# Designing a minibinder against a DUF2785 protein from Oenococcus oeni

A protein surface that mixes aromatic and aliphatic side chains with polar and charged ones poses a chemical problem: a binder must shield the nonpolar groups from water without burying polar groups that have no partner. The site considered here, on the DUF2785 domain-containing protein of Oenococcus oeni, was such a surface. All structures and effects on binding described here were computed, and none was measured.

The target sequence, which may be a single domain of the protein, was: MSIVYLSSEKDFRGFVSGKGWEHTVAHGSDFLAASIRNPLFPLDMVDKSFKVFFYILNQLETAFVDNEEQRISFALISALESNKIIETEFVDYLLKLNESRWTSFSFSNQRSCYQMNVWICILQNAYFMLNQKFFLTRKTINKLIQNYYKKEGYAFSD

The starting design, a helical minibinder of 78 residues, was: MSSSSIKKEKKEFKEKIEGVTTLEEAVFVFLDVLEYLSDLFEELANSGDSGSSELVKKVKKVASELLEAAKNAVEKFS

Folding the sequences together gives this model.
Amino acid sequence: MSIVYLSSEKDFRGFVSGKGWEHTVAHGSDFLAASIRNPLFPLDMVDKSFKVFFYILNQLETAFVDNEEQRISFALISALESNKIIETEFVDYLLKLNESRWTSFSFSNQRSCYQMNVWICILQNAYFMLNQKFFLTRKTINKLIQNYYKKEGYAFSD
Amino acid sequence: MSSSSIKKEKKEFKEKIEGVTTLEEAVFVFLDVLEYLSDLFEELANSGDSGSSELVKKVKKVASELLEAAKNAVEKFS
Repeated sequence: MSIVYLSSEKDFRGFVSGKGWEHTVAHGSDFLAASIRNPLFPLDMVDKSFKVFFYILNQLETAFVDNEEQRISFALISALESNKIIETEFVDYLLKLNESRWTSFSFSNQRSCYQMNVWICILQNAYFMLNQKFFLTRKTINKLIQNYYKKEGYAFSD
Repeated sequence: MSSSSIKKEKKEFKEKIEGVTTLEEAVFVFLDVLEYLSDLFEELANSGDSGSSELVKKVKKVASELLEAAKNAVEKFS
């Protein structure tokens, strides 16, 4: 018996029972990671799925409190670790997502602040979850995080 | 899994997608599609079918159609 049948026929229960958008995003992240790690899941579907998923994240005005960012991070790095994208292309994708986040950011806009916090948390988790052999990706993520700290006004002598 | 069961499931999801009336409903349907696809590809991988079989090709086409439809539903309410 599939757990899918017990849940999927009751579409409104998770939404109505007070679980909210955060819980929904976490479940979606888990399903996405599982799909990406499946050898038969097509490469072009990975790109489509991320585009829709990050589009949904951009519509939310929520702060996460139940480790949603690390589950999103796991889905994101699954593409690289499952060989669904070349490392240089993955780095380019991260740079594009980061640029888009900063383009939308304003200190006077609370929604954009929440979205930046979520994005930085995603990067932080991805850095530590990713296999250390992905040197270019880890170096890139570290630079993006350090740039964020500097823009927040922290001074580091590293 | 069979070709006819996949056709029926696709039709049911498309009807659900077309019936959404709010962004919240559209997001739930999109996540339901992701769950369905993850289970479908898991079942396909466990069946031992090759990537060139007619069933695998049909599953990939249905997945593309459902993801596109669900994406459009979310974007409609944005």

Each variant was made from the best design so far and compared with it. Substitutions were carried forward only when the variant scored above that design.

1. The first variant carried Leu34→Tyr in helix 2 of the binder. The starting design had no reliable placement on the target, so no contacts could be assigned to the leucine. The variant scored below the start. It could not be placed reliably either, leaving no structural account of why the larger, more polar side chain fared worse.

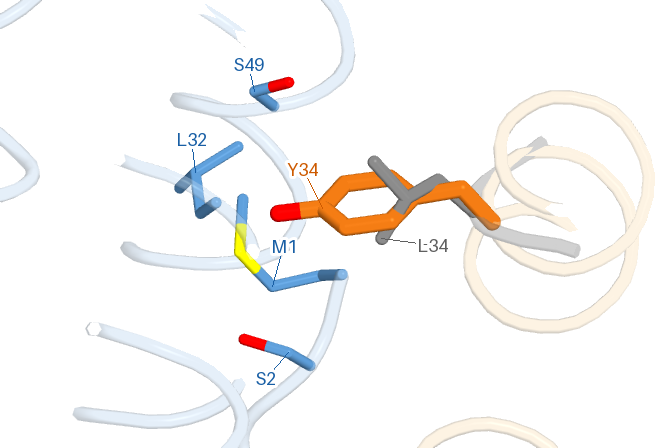
Leu34→Tyr in superimposed models near target Met1, Ser2, Leu32 and Ser49, with the old side chain gray, the new one orange and target residues blue. Here and below, any dashes link polar atoms that lie close in one sampled model; only those that persist from model to model count as bonds in the text.

2. Glu35→Asn + Phe41→Asn + Leu44→Asn replaced an acid and two hydrophobic residues of helix 2, none with known partners, by small amides. This variant underperformed in silico, and its binding mode remained uncertain. Asparagine is a poor helix former, so three together may have weakened the helix, although their effects could not be separated.

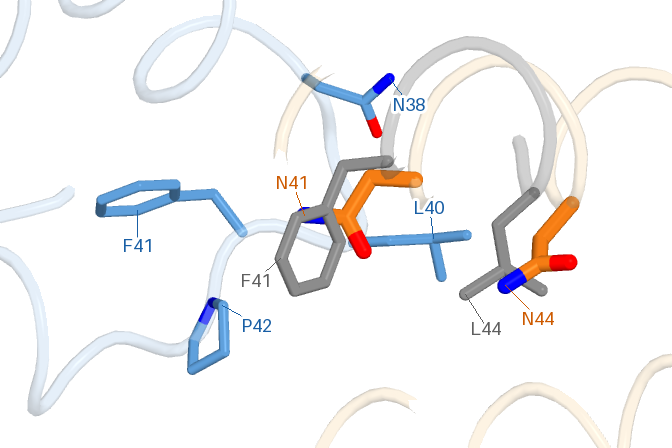
Binder Phe41→Asn and Leu44→Asn beside target Asn38, Leu40, Phe41 and Pro42.

3. Glu35→Ala + Ala63→Lys removed a negative charge from helix 2 and added a positive one to helix 3, again at positions without established contacts. The pair was predicted to be deleterious. No dependable complex emerged to explain the result, and the starting design was retained.

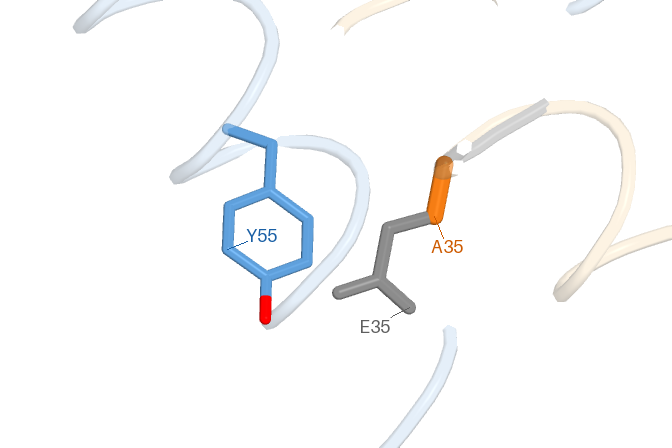
Glu35→Ala in superimposed models, with target Tyr55.

4. Leu23→Phe + Leu31→Glu exchanged two helix 2 leucines, neither with assignable contacts, for an aromatic residue and an acid. The variant scored far above the start and became the best design so far. The binder now adopted a defined position, with its Phe23 against target Trp21, Ile56 and Gln59, and its Glu31 against target Thr24, His27 and Phe31. The ring plausibly filled a largely hydrophobic patch, while glutamate may have suited the more polar surroundings of the threonine and histidine. Both substitutions were carried forward, though neither could be credited alone.

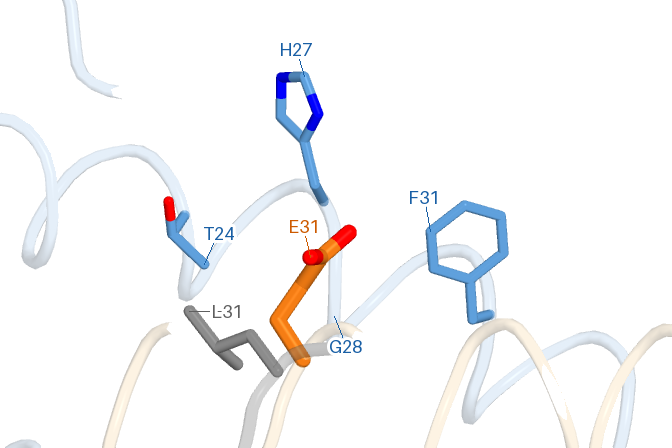
Leu31→Glu among target Thr24, His27, Gly28 and Phe31.

5. Glu24→Tyr altered a helix 2 residue that rested against target Trp21. The substitution was predicted to be strongly deleterious, and the binder could no longer be placed with confidence. Aromatic rings often pair well with tryptophan, but a rigid ring may have been harder to accommodate here than a flexible, charged chain.

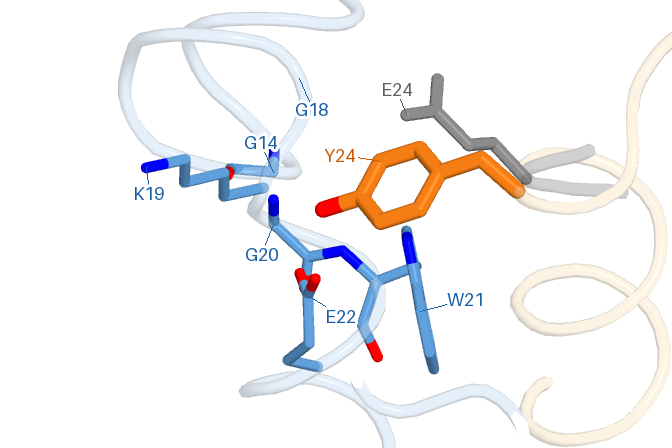
Glu24→Tyr in superimposed models, near target Lys19, Gly20, Trp21 and Glu22.

6. Phe41→Tyr added a hydroxyl to a ring in helix 2. The binder's phenylalanine had nestled against target loop residues Leu40, Phe41 and Pro42, with a backbone hydrogen bond to target Asn38. The variant scored far below the best design so far and lacked a well-defined complex. A likely reason was that this nonpolar loop surface offered the hydroxyl too little room or no polar partner.

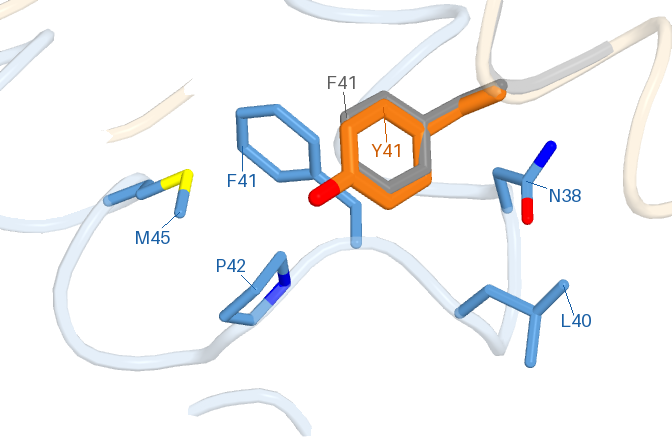
Binder Phe41→Tyr in superimposed models, with target Asn38, Leu40, Phe41, Pro42 and Met45.

7. In helix 3, Leu67→Thr shortened a side chain that lay against target Met45 and Lys48. It underperformed badly in silico, and no trustworthy contacts remained. Threonine probably could not cover the methionine and the hydrocarbon stem of the lysine as leucine had, and its β-branched shape is also less suited to a helix.

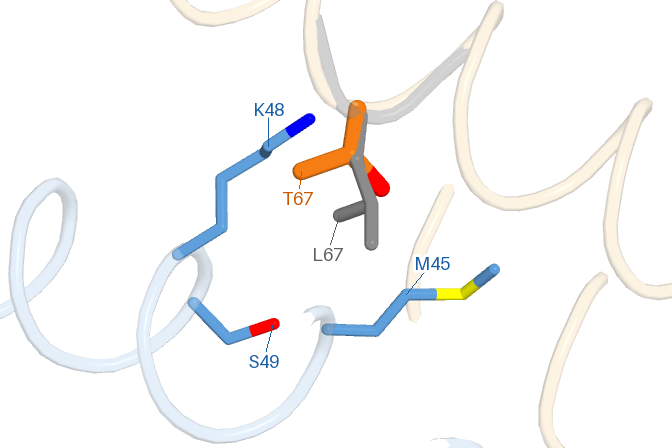
Leu67→Thr in superimposed models, with target Met45, Lys48 and Ser49.

8. Glu35→Arg reversed the charge of a helix 2 residue in contact with target Phe31. The substitution was predicted to be beneficial and was carried forward. Arginine touched the same ring, so the contacts alone did not explain the gain, although a guanidinium group generally suits an aromatic face better than a carboxylate does. Asparagine and alanine had been tried here only alongside other substitutions in the starting design, so they did not show whether simply removing the acid would have helped.

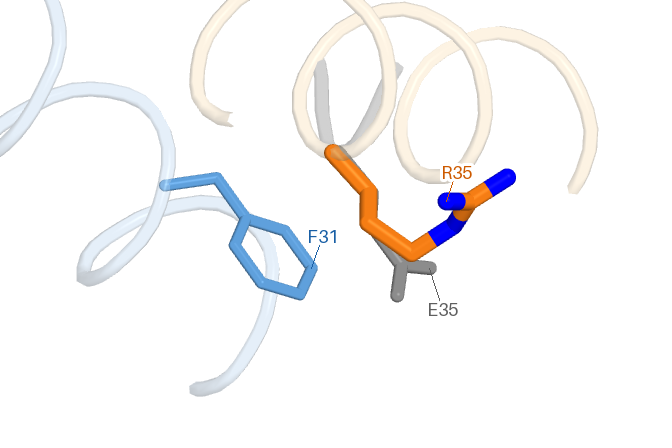
Glu35→Arg beside target Phe31.

9. Glu31→Gln + Glu75→Gln converted two binder acids to amides. Glu31 had touched target Thr24 and formed a hydrogen bond to the backbone of target Gly28, while Glu75, in helix 3, had leaned on target Tyr55. The variant scored far below the best design so far, and its placement became uncertain. Because the shapes hardly changed, the lost charges or a weaker hydrogen bond to Gly28 may have been responsible, but neither position was tested alone.

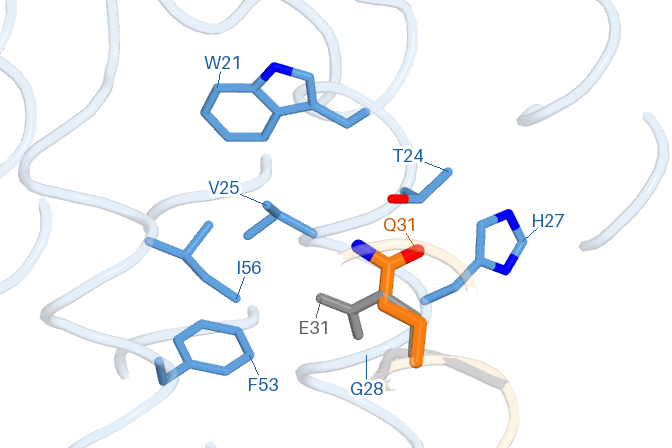
Glu31→Gln in superimposed models, near target Trp21, Thr24, His27 and Gly28.

10. Lys60→Phe placed an aromatic ring in helix 3 where lysine had met target Pro42. The predicted effect was strongly deleterious, with no reliable binding mode. Although rings can stack on proline, this position may have depended on the slender shape or charged tip of lysine.

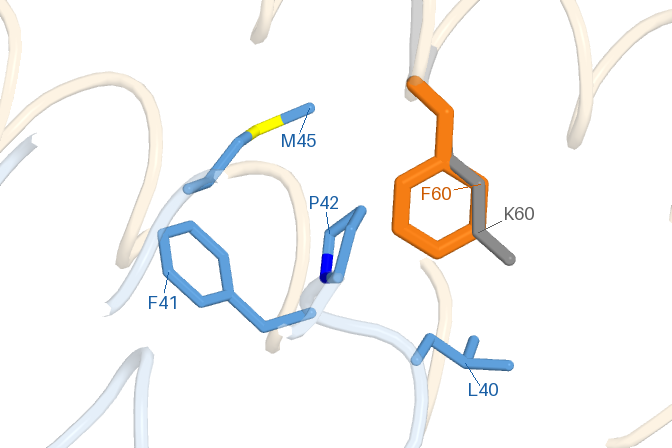
Lys60→Phe in superimposed models, with target Leu40, Phe41, Pro42 and Met45.

11. Phe41→His put a smaller, polar ring at the binder position that contacted target Asn38, Leu40, Phe41 and Pro42. This variant underperformed by a wide margin in silico and could not be positioned reliably. Taken with the tyrosine result, it suggested that aromaticity was insufficient and that the loop favored a wholly nonpolar ring.

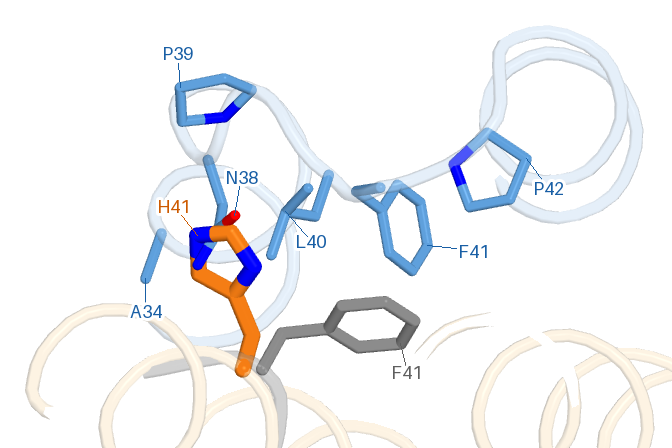
Binder Phe41→His in superimposed models, near target Asn38, Leu40, Phe41 and Pro42.

12. Leu37→Glu + Ala63→Val + Lys71→Arg changed helices 2 and 3 together. The leucine had only grazed target Ser35, the alanine had touched target Met45, and the lysine had lain across target Lys48 and Val52. The combination scored far below the best design so far. Binder Glu37 now met target Phe41, Val63 still touched target Met45, and Arg71 kept only target Val52. Elsewhere, binder Ser64 gained a hydrogen bond to target Lys48, and binder Ser78 reached target Gln59. However, binder Leu44 lost target Leu40, and target Lys48 lost both its contact with binder Leu67 and its salt bridge to binder Glu68. These losses, or an acid set against a nonpolar ring, may have outweighed the gains, but no single substitution could be blamed.

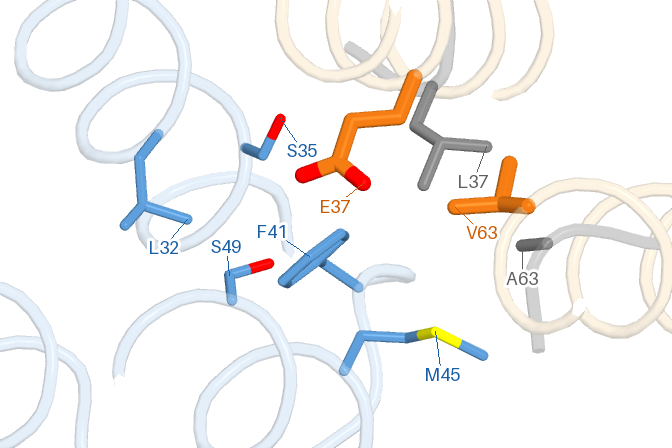
Leu37→Glu and Ala63→Val with target Leu32, Ser35, Phe41, Met45 and Ser49.

13. Glu24→Arg + Ser38→Lys + Val56→Gln made the binder more positive. In helix 2, the glutamate had touched target Trp21 and the serine target Phe31, while the valine in helix 3 had no consistent partner. The variant outperformed the best design so far in silico, and all three substitutions were kept. Arg24 stayed against target Trp21, Lys38 reached target Ala34 as well as Phe31, and Gln56 brushed target Leu40. Long cationic chains beside aromatic rings may have improved packing or added cation–π attraction, though the individual contributions were unresolved.

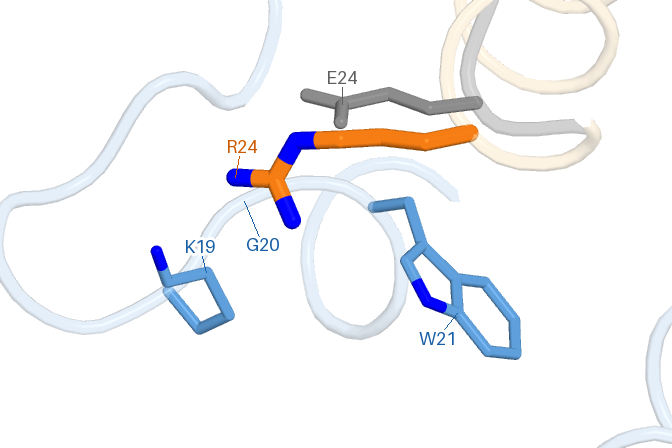
Glu24→Arg beside target Lys19, Gly20 and Trp21.

14. Lys60→Arg preserved the positive charge of the binder residue lying against target Pro42. It was predicted to be strongly deleterious. Arginine still touched the proline, so the contacts offered no explanation. Since phenylalanine had also fared poorly, the position may have been intolerant of broad, flat groups.

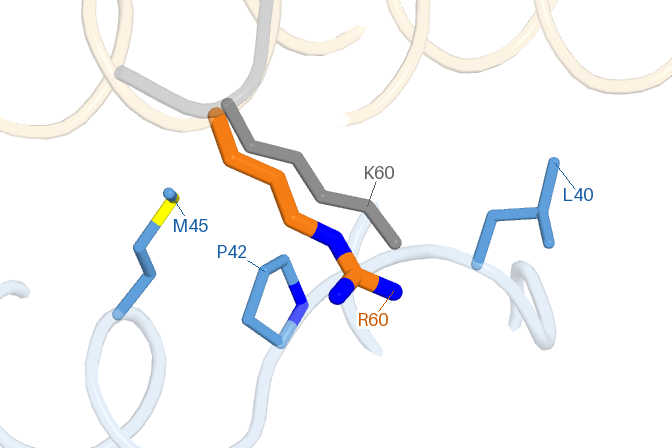
Lys60→Arg with target Leu40, Pro42 and Met45.

15. Ala45→Glu lengthened a helix 2 residue that had made only glancing contact with target Asn38 and Leu40. The variant scored far below the best design so far and had no dependable placement. Alanine may have been useful for its small size, allowing a close approach to the loop that a larger, charged group obstructed.

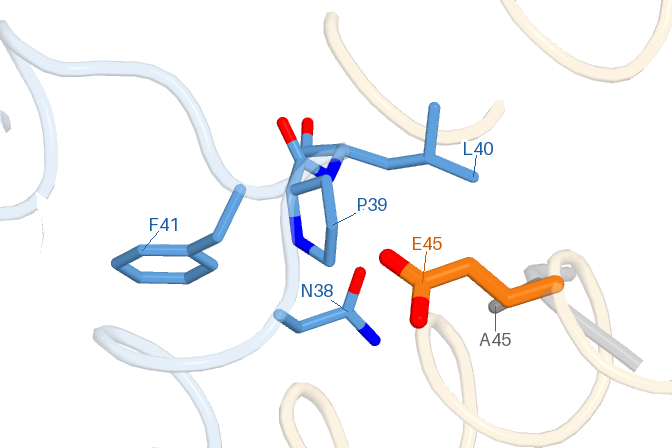
Ala45→Glu in superimposed models, with target Asn38, Pro39, Leu40 and Phe41.

16. Val27→Asp + Glu75→Trp replaced a helix 2 valine seated against target Trp21 and Ile56, and a helix 3 glutamate that touched target Tyr55 and shared a backbone hydrogen bond with it. In silico, the pair underperformed severely, and the complex became ill-defined. Burying aspartate between hydrophobic side chains was a plausible cause, but the bulky tryptophan could also have contributed.

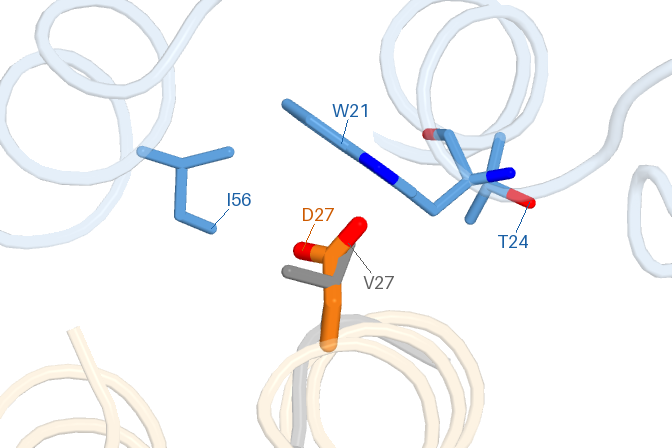
Val27→Asp in superimposed models, with target Trp21, Thr24 and Ile56.

The best design overall was variant 13, which differed from the start by Leu23→Phe + Glu24→Arg + Leu31→Glu + Glu35→Arg + Ser38→Lys + Val56→Gln. It scored far above the starting design, and its interface was predicted with confidence.

Its sequence was: MSSSSIKKEKKEFKEKIEGVTTFREAVFVFEDVLRYLKDLFEELANSGDSGSSELQKKVKKVASELLEAAKNAVEKFS

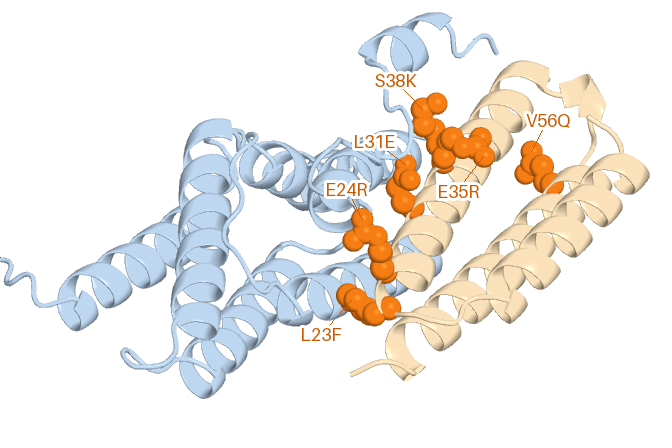
The whole final complex, with the target pale blue, the binder pale orange and the side chains that differ from the start as orange spheres.

The predictions favored a binder that presented a largely hydrophobic face on two helices. In helix 2, Phe23, Val27 and Phe28 gathered around target Trp21, Phe30 covered target Val52, Phe53 and Ile56, and Leu34 met target Phe31. Binder Leu37, Phe41 and Leu44 engaged the target loop from Leu40 to Pro42, with phenylalanine preferred at binder position 41 over either more polar ring. In helix 3, Ala63 and Leu67 covered target Met45, while Lys71, Val74 and Glu75 lay along the target helix bearing Val52 and Tyr55.

Around this face, the favored design carried glutamate at position 31, near target Thr24 and His27, and long cationic side chains at positions 24, 35 and 38, beside target Trp21 and Phe31. Of these, only Arg35 was shown to help on its own, and it remained in the final model close to the like charge of target Arg13. Modelled salt bridges joined binder Asp32 to target Arg13 and binder Glu68 to target Lys48, though neither position was varied.

The predictions argued against tyrosine at binder position 24, a polar ring at 41, glutamate in place of the small Ala45, phenylalanine or arginine in place of Lys60, and threonine in place of Leu67. Acids at 27 and 37 and amides at 31 and 75 were also disfavored, but less certainly, because they were tried only in combinations.